Target, a Methanosarcina protease inhibitor I42 family protein: MLKRPFTIQFPESPGTGFSWDIATTNGLEVMSERYVPCEEDTVDGGYRVWEIQVISCGSQRITGTCRKGNQIVSCFEISIDA

Starting nanobody, numbered sequentially along the chain: QVQLQESGGGLEQPGGSLRLSCATSGVDFDLDSVGWYRQAPGKQRELVATFFGELIIGYADFVEGRFTISRDNAKNTVYLQMNGLRPEDTAVYYCHALRYNEARDRFRAYWGQGTQVTVSS

Predicted complex (target, then binder):
Amino acid sequence: MLKRPFTIQFPESPGTGFSWDIATTNGLEVMSERYVPCEEDTVDGGYRVWEIQVISCGSQRITGTCRKGNQIVSCFEISIDA
Amino acid sequence: QVQLQESGGGLEQPGGSLRLSCATSGVDFDLDSVGWYRQAPGKQRELVATFFGELIIGYADFVEGRFTISRDNAKNTVYLQMNGLRPEDTAVYYCHALRYNEARDRFRAYWGQGTQVTVSS
């Protein structure tokens, strides 16, 4: 059974020098990446958005790294049962 | 108008369990991301688990199998079952919804007031 594409989004503050990158297991394909701000009447800045296509069934993983310059300063891991 | 209200927090012993509920109104479970974040004292708010359509996207504790997210569409309610509680799970747990506005190419985030979970040391 094929799964529809989905997005993940993580908060990202512009101008801080921090950036997120992701990597996925082979059963996932990153289709796009972009920054989407929140509406202007909120204090929230915005979100880094990745559109991801499920290619294979089974357990999949997304690993994110936050960098400042060349240094990794934070990580996340998301598990998906596809 | 989106409204989110958490309940089910409290004081627990290590190894105990709690089930959090988020009653929602104005949410579209097909289009909106709805789930749970937590914020411990002195730390940044972090994702616990969320729904996007039928997919479940979970953070580290979800990987360890201690926490389970579920929903009841007929009751418009999202749940977080927390087992094997540890003192480091002490935090305010927030229900969170994220809606994309295509016309404006913008998000709007919605937050509940939060429910306190305290695990004694």

All structures and binding effects here are computational predictions, not experimental measurements.

In the binder's CDR3, Arg106 lies against target Pro37, Cys38 and Glu39, and Arg108 forms salt bridges with target Glu39 and Asp41. Could you say whether R106N+R108K is a favourable change?

Prediction: No, unfavourable. The design has no reliable pose, so its contacts are unknown. Lysine keeps the charge, while the short asparagine may cover less of the target, but either mutation could be responsible.

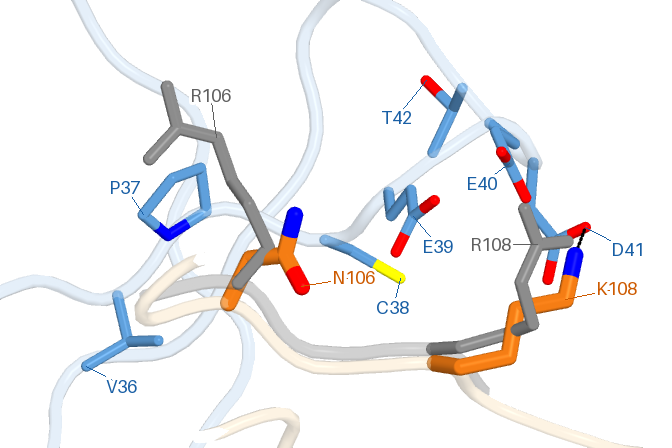
R106N+R108K near target Pro37 to Asp41, with old side chains gray, new ones orange and target residues blue. Dashes in these pictures mark polar contacts in a single prediction; a bond that most other predictions lack is treated as absent in the text.

Can you tell whether R106P, replacing the arginine that rests on target Pro37 to Glu39, improves or worsens predicted binding?

Prediction: It worsens it greatly, and no dependable pose emerges. Proline restricts the backbone and may distort it just where binder Phe107 makes backbone hydrogen bonds with target Pro37 and Glu39.

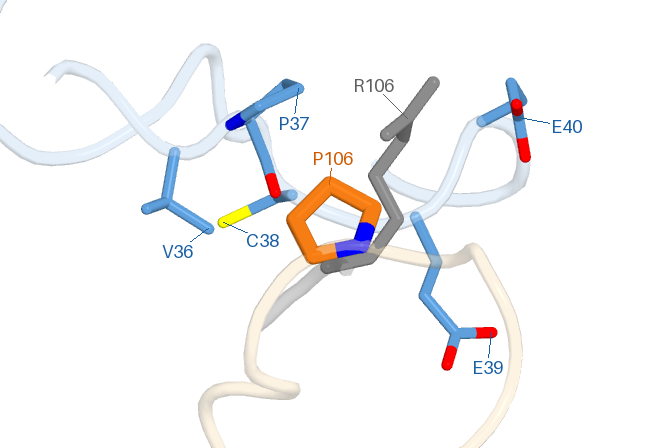
R106P laid onto the earlier pose, beside target Val36 to Glu40.

In CDR3, Leu98 touches target Gln9 and Tyr47, and Phe107 touches target Val36, Tyr47 and Val49. Is L98I+F107L expected to gain affinity?

Prediction: No, it reduces affinity. The pose is uncertain. Both side chains stay hydrophobic, so altered shape at one or both positions is a plausible cause.

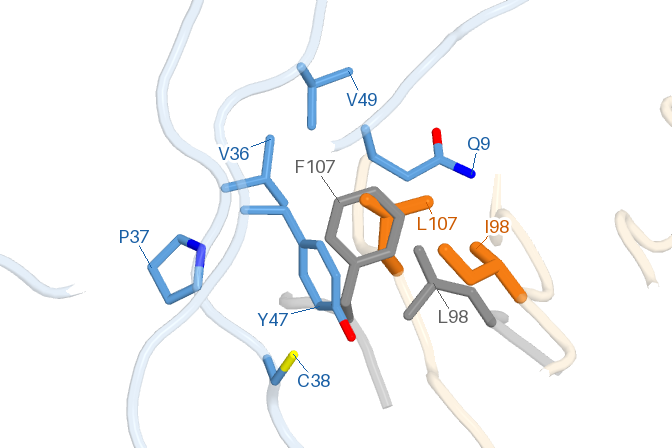
L98I+F107L with target Gln9, Val36, Tyr47 and Val49.

Asp105 in CDR3 pairs with target Arg34, and Arg108 with target Glu39 and Asp41. Would D105Y+R108T make the binder better?

Prediction: Probably not; it looks far worse, with no trustworthy pose. Neither replacement can form a salt bridge, which may explain the loss, though their separate effects are unknown.

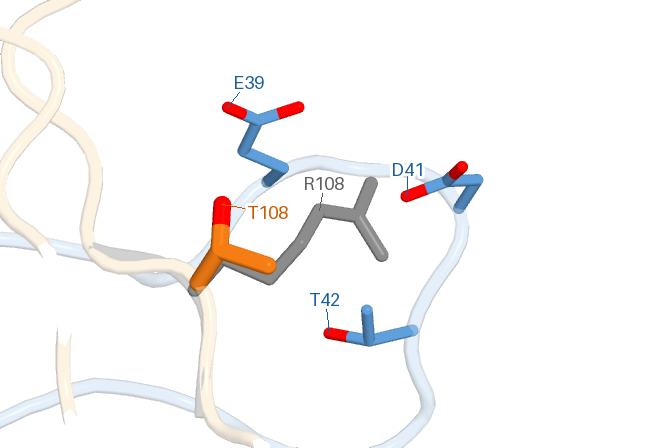
R108T laid onto the earlier pose, near target Glu39, Asp41 and Thr42.

Phe52 in CDR2 rests on target Phe6. True or false: F52W would outperform the working design in predicted binding.

Prediction: False, the two would roughly tie. Trp52 touches target Pro5 as well as Phe6, and binder Tyr59 gains target Phe10. The larger ring seems tolerated without benefit, and the starting sequence remains the working design.

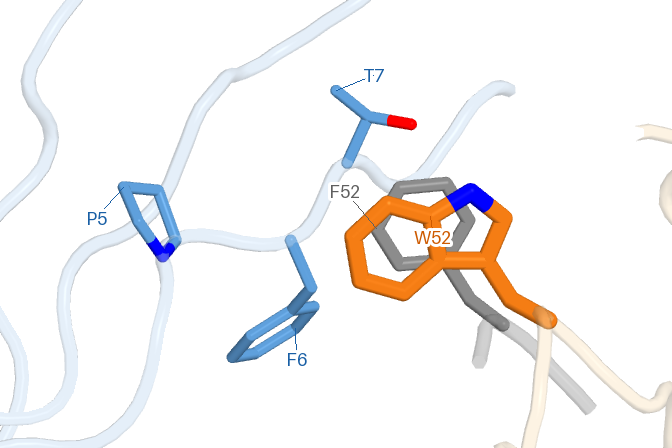
F52W beside target Pro5, Phe6 and Thr7.

Leu98 sits against target Gln9 and Tyr47, and Arg106 against target Pro37 to Glu39. Would you keep L98Q+R106I or drop it?

Prediction: Drop it; binding suffers badly. No convincing pose is found. A polar amide may suit the target's tyrosine ring poorly, or branched, uncharged isoleucine may be a poor substitute beside its acidic loop.

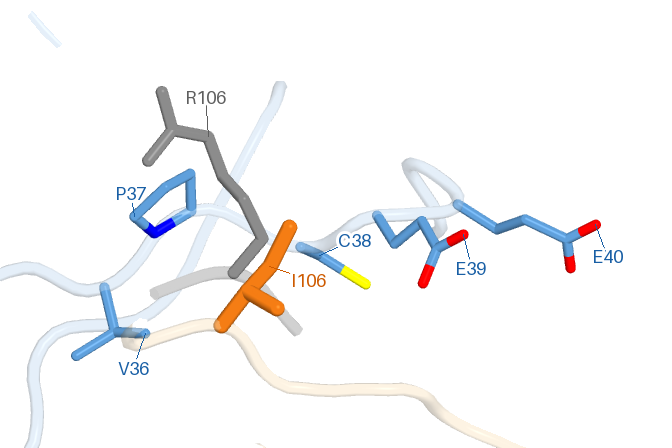
R106I near target Val36 to Glu40.

Phe52 contacts target Phe6, while Glu102 in CDR3 has no steady target contact. Is F52Y+E102R favourable for predicted binding?

Prediction: Yes, favourable, and this becomes the working design. Tyr52 lies against target Ile8 and Gln9 and hydrogen-bonds to the Gln9 backbone. Arg102 makes no lasting contact, but its charge may suit the acidic target loop. Either mutation could contribute.

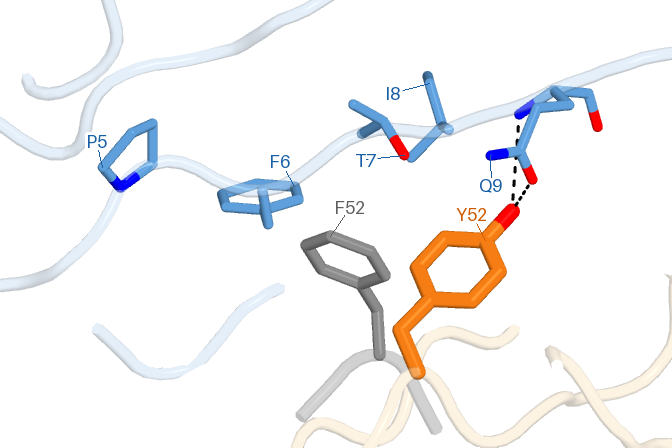
F52Y along target Pro5 to Gln9.

Asn101 in CDR3 hydrogen-bonds to target Glu39, and Arg106 covers target Pro37 to Glu39. Does N101H+R106M improve or worsen predicted binding?

Prediction: It worsens it, leaving the pose unresolved. Methionine is long but uncharged, and histidine may not reproduce the asparagine's hydrogen bond; either could weaken the fit around target Glu39.

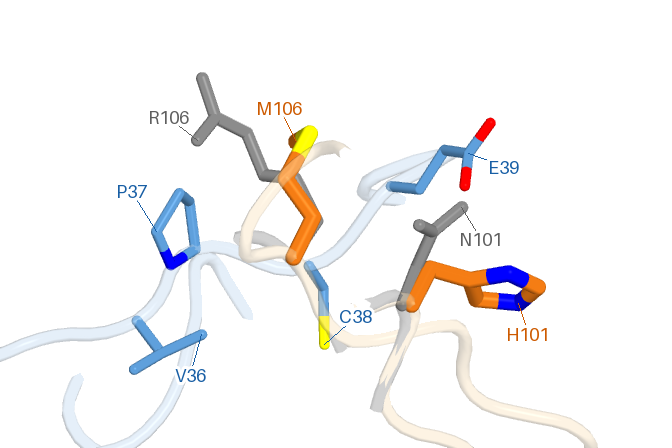
N101H+R106M beside target Val36 to Glu39.

Tyr59 in CDR2 touches target Phe76, and Arg106 touches target Pro37 to Glu39. Is Y59W+R106N expected to gain affinity?

Prediction: No, it reduces affinity. Trp59 reaches target Phe10, Trp20 and Phe76, but Asn106 loses target Cys38. Binder Asn101 and Arg104 also lose their bonds to target Glu39, and Arg108 its bridge to target Asp41. The loosened CDR3 may outweigh the added aromatic packing.

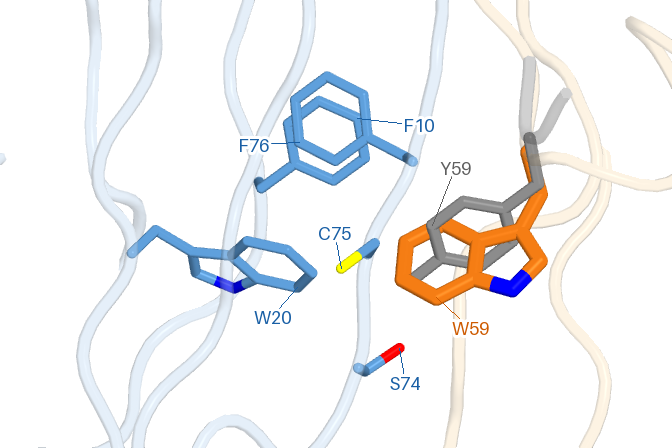
Y59W with target Phe10, Trp20 and Phe76, the old binder laid onto the new pose.

Tyr52 leans on target Ile8 and Gln9 and bonds to the Gln9 backbone. Would Y52G make the binder better?

Prediction: Probably, yes, by a wide margin, making this the working design. Gly52 has no steady contact, but the pose shifts. Binder Leu55 leaves target Phe6, framework Gln44 meets target Phe18, and binder Leu47 and Thr50 settle on target Phe76. Removing the ring may ease this rearrangement.

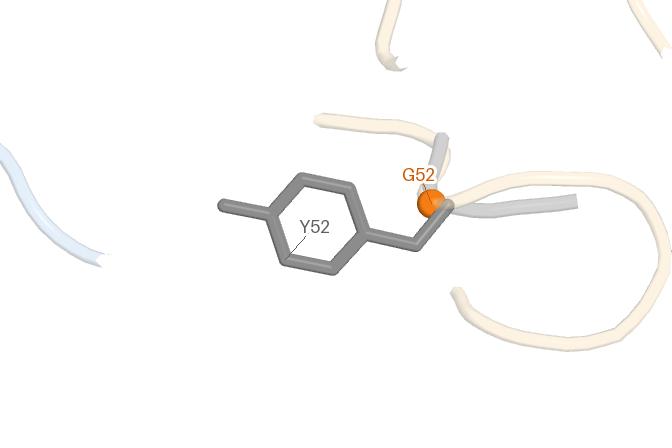
Y52G, with the old binder laid onto the new pose and no target residue close enough to draw.

Gly52 makes no steady contact. Phe107 now touches target Gln9, Val36, Cys38, Tyr47 and Val49. True or false: G52F+F107Y would outperform the working design in predicted binding.

Prediction: False, it would fall far behind, with no credible pose. The ring at 52 may disturb the shifted arrangement, or the hydroxyl at 107 may suit its largely nonpolar surroundings poorly.

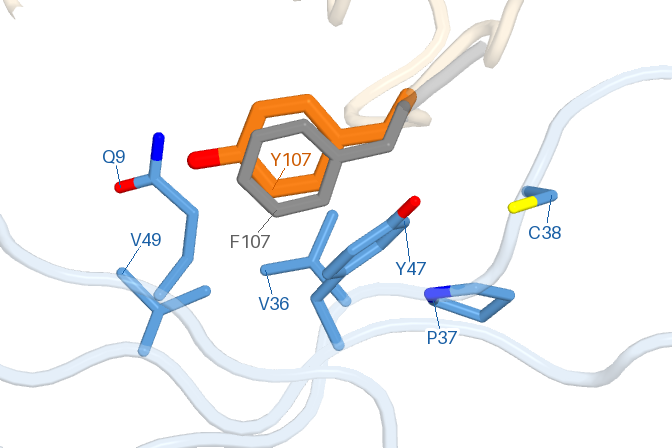
F107Y among target Gln9, Val36, Cys38, Tyr47 and Val49.

Ile56 in CDR2 rests on target Phe6, and Phe107 on the patch around target Val36 and Tyr47. Would you keep I56N+F107A or drop it?

Prediction: Drop it; binding suffers severely. In a different pose, Asn56 touches target Trp20 and hydrogen-bonds to target Ser74, while Ala107 retains only a backbone bond to target Glu39. Losing hydrophobic bulk at one or both positions probably unseats the binder.

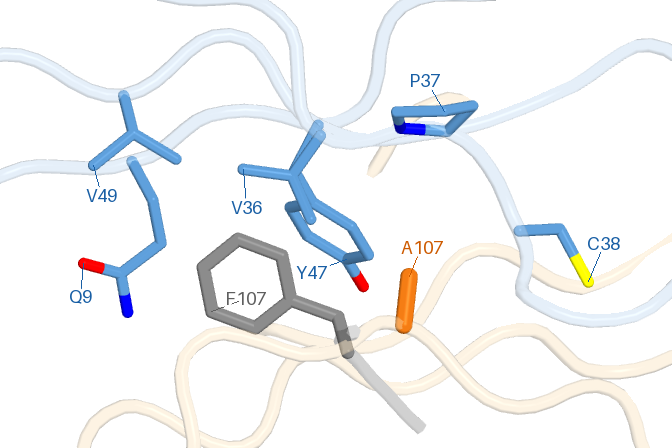
F107A with target Val36, Tyr47 and Val49.

Gly52 has no stable contact with the target. Could you say whether G52F alone is a favourable change?

Prediction: No, strongly unfavourable. Phe52 touches target Thr7 and Gln9, and binder Leu55 and Ile57 gain contacts, but binder Leu47 and Thr50 leave target Phe76 and Ile56 leaves target Phe6. In this sequence, the ring appears to undo the packing gained with glycine.

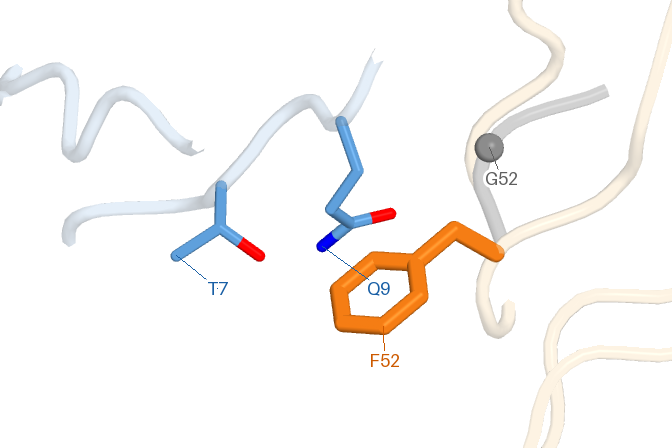
G52F beside target Thr7 and Gln9.

Tyr59 now makes a backbone hydrogen bond with target Glu77, and Arg104 in CDR3 forms salt bridges with target Glu39 and Glu40. Does Y59N+R104A improve or worsen predicted binding?

Prediction: It worsens it. Asn59 only grazes target Phe76, and Ala104 holds no contact. Binder Leu47 and Thr50 again leave target Phe76. Either the rearranged packing or the lost charge pairs could account for the decline.

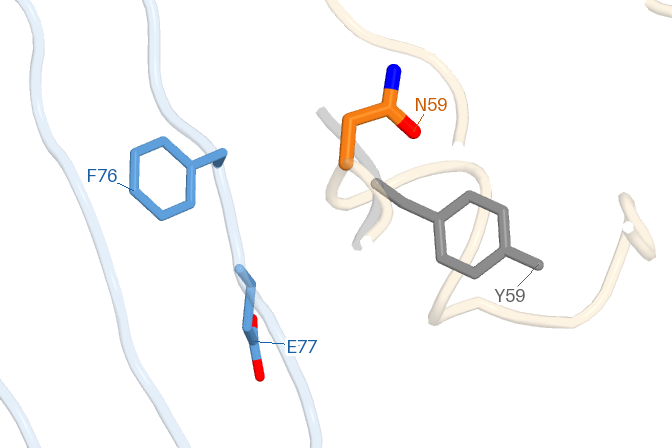
Y59N near target Phe76 and Glu77.

Tyr100 in CDR3 hydrogen-bonds to target Arg34, while Arg108 touches target Glu39 and pairs with target Asp41. Is Y100W+R108F expected to gain affinity?

Prediction: No, it reduces affinity. Trp100 lies against target Thr7, Val36 and Val49, and Phe108 still touches target Glu39, but both polar bonds disappear. The added packing apparently fails to compensate for one or both losses.

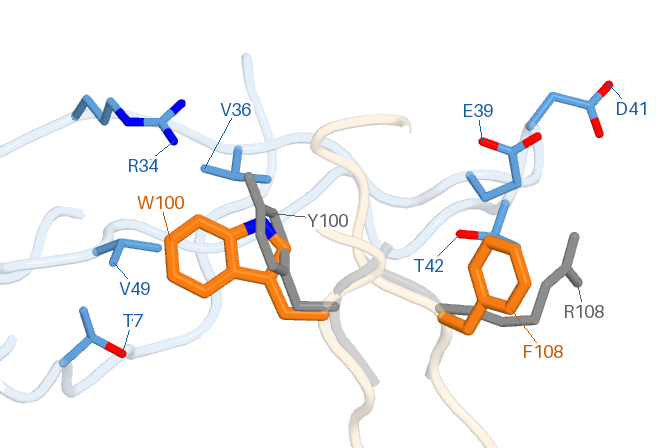
Y100W+R108F with target Thr7, Arg34, Val36, Glu39, Asp41 and Val49.

Neither Phe29 in CDR1 nor Gly52 touches the target steadily. Would F29Y+G52F make the binder better?

Prediction: Probably, yes, and it becomes the working design. Phe52 now nestles against target Ile8, Gln9, Phe76 and Ile78, and binder His96 gains target Tyr47, though binder Ile57 and Arg104 each lose a bond. Since G52F alone fares so poorly, Tyr29 makes the difference. It has no steady target contact, so any effect, perhaps on loop shape, seems indirect.

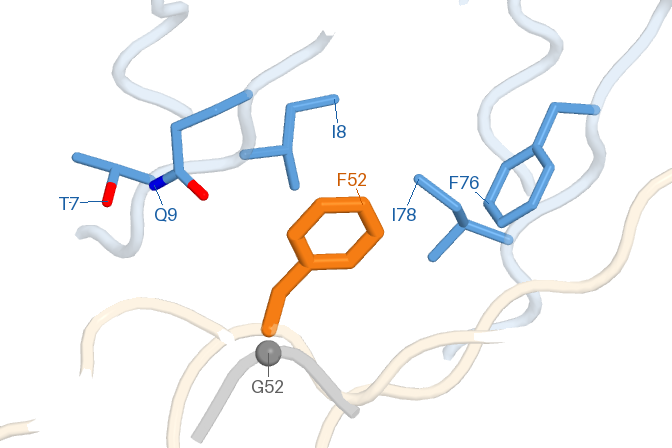
G52F among target Thr7, Ile8, Gln9, Phe76 and Ile78.

Phe107 touches target Gln9, Val36, Cys38, Tyr47 and Val49. True or false: F107L would outperform the working design in predicted binding.

Prediction: False, the two would about tie, so Phe107 stays. Leu107 keeps target Val36 and Tyr47 and the backbone bonds to target Pro37 and Glu39, which seems sufficient. This casts suspicion on L98I in the earlier pair, although the surrounding sequence differs.

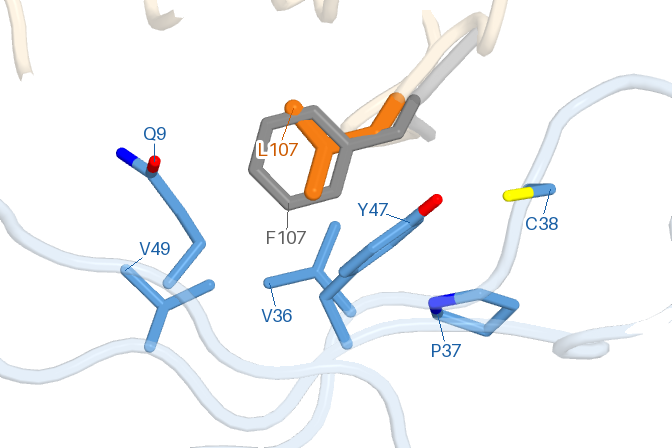
F107L with target Val36, Pro37, Tyr47 and Val49.

Asp32 in CDR1 brushes target Thr7 and Gln9, and Arg108 forms salt bridges with target Glu39 and Asp41. Would you keep D32L+R108L or drop it?

Prediction: Either way; binding hardly shifts, and the working design stands. Leu32 remains peripheral, and Leu108 touches target Glu39 without salt bridges. Binder Tyr100 loses target Val36, and Phe107 loses target Gln9. The charge at 108 may be dispensable here, unless Leu32 offsets its loss.

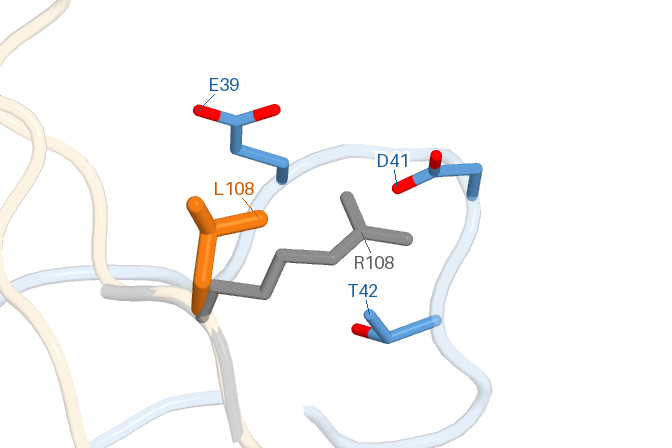
R108L near target Glu39, Asp41 and Thr42.

The best design overall carries F29Y+E102R, with position 52 back at phenylalanine, and is predicted to bind far better than the start: QVQLQESGGGLEQPGGSLRLSCATSGVDYDLDSVGWYRQAPGKQRELVATFFGELIIGYADFVEGRFTISRDNAKNTVYLQMNGLRPEDTAVYYCHALRYNRARDRFRAYWGQGTQVTVSS

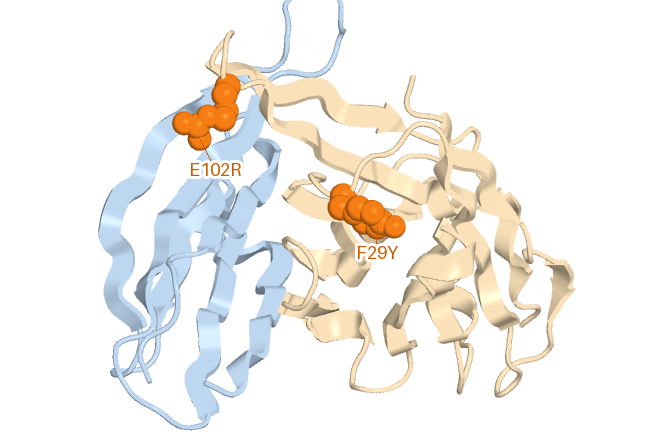
The final complex, with the target pale blue, the binder pale orange and side chains that differ from the start as orange spheres.

The predictions favor a binder whose CDR3 follows target Pro37 to Glu39, secured by backbone hydrogen bonds from position 107. That position wants a sizeable hydrophobic side chain against target Val36 and Tyr47, either phenylalanine or, in the final background, leucine. Arg106 is worth preserving, since every design replacing it fares worse, though only proline is tested alone. Designs also do better retaining Leu98 against target Tyr47, Tyr100 and Asp105 bonded to target Arg34, and Asn101 bonded to target Glu39, but that evidence comes from paired mutations. Arg108 appears more negotiable.

The predictions also favor covering target Phe76 with binder Leu47 and Thr50, while retaining Tyr59 and Ile56. Position 52 depends on context: glycine is preferred alongside Phe29, whereas phenylalanine with Tyr29 does best, reaching target Ile8, Phe76 and Ile78. The models argue against proline at 106 and against designs that strip bulk from 56 and 107 together, or that trade several polar CDR3 bonds for larger aromatic rings.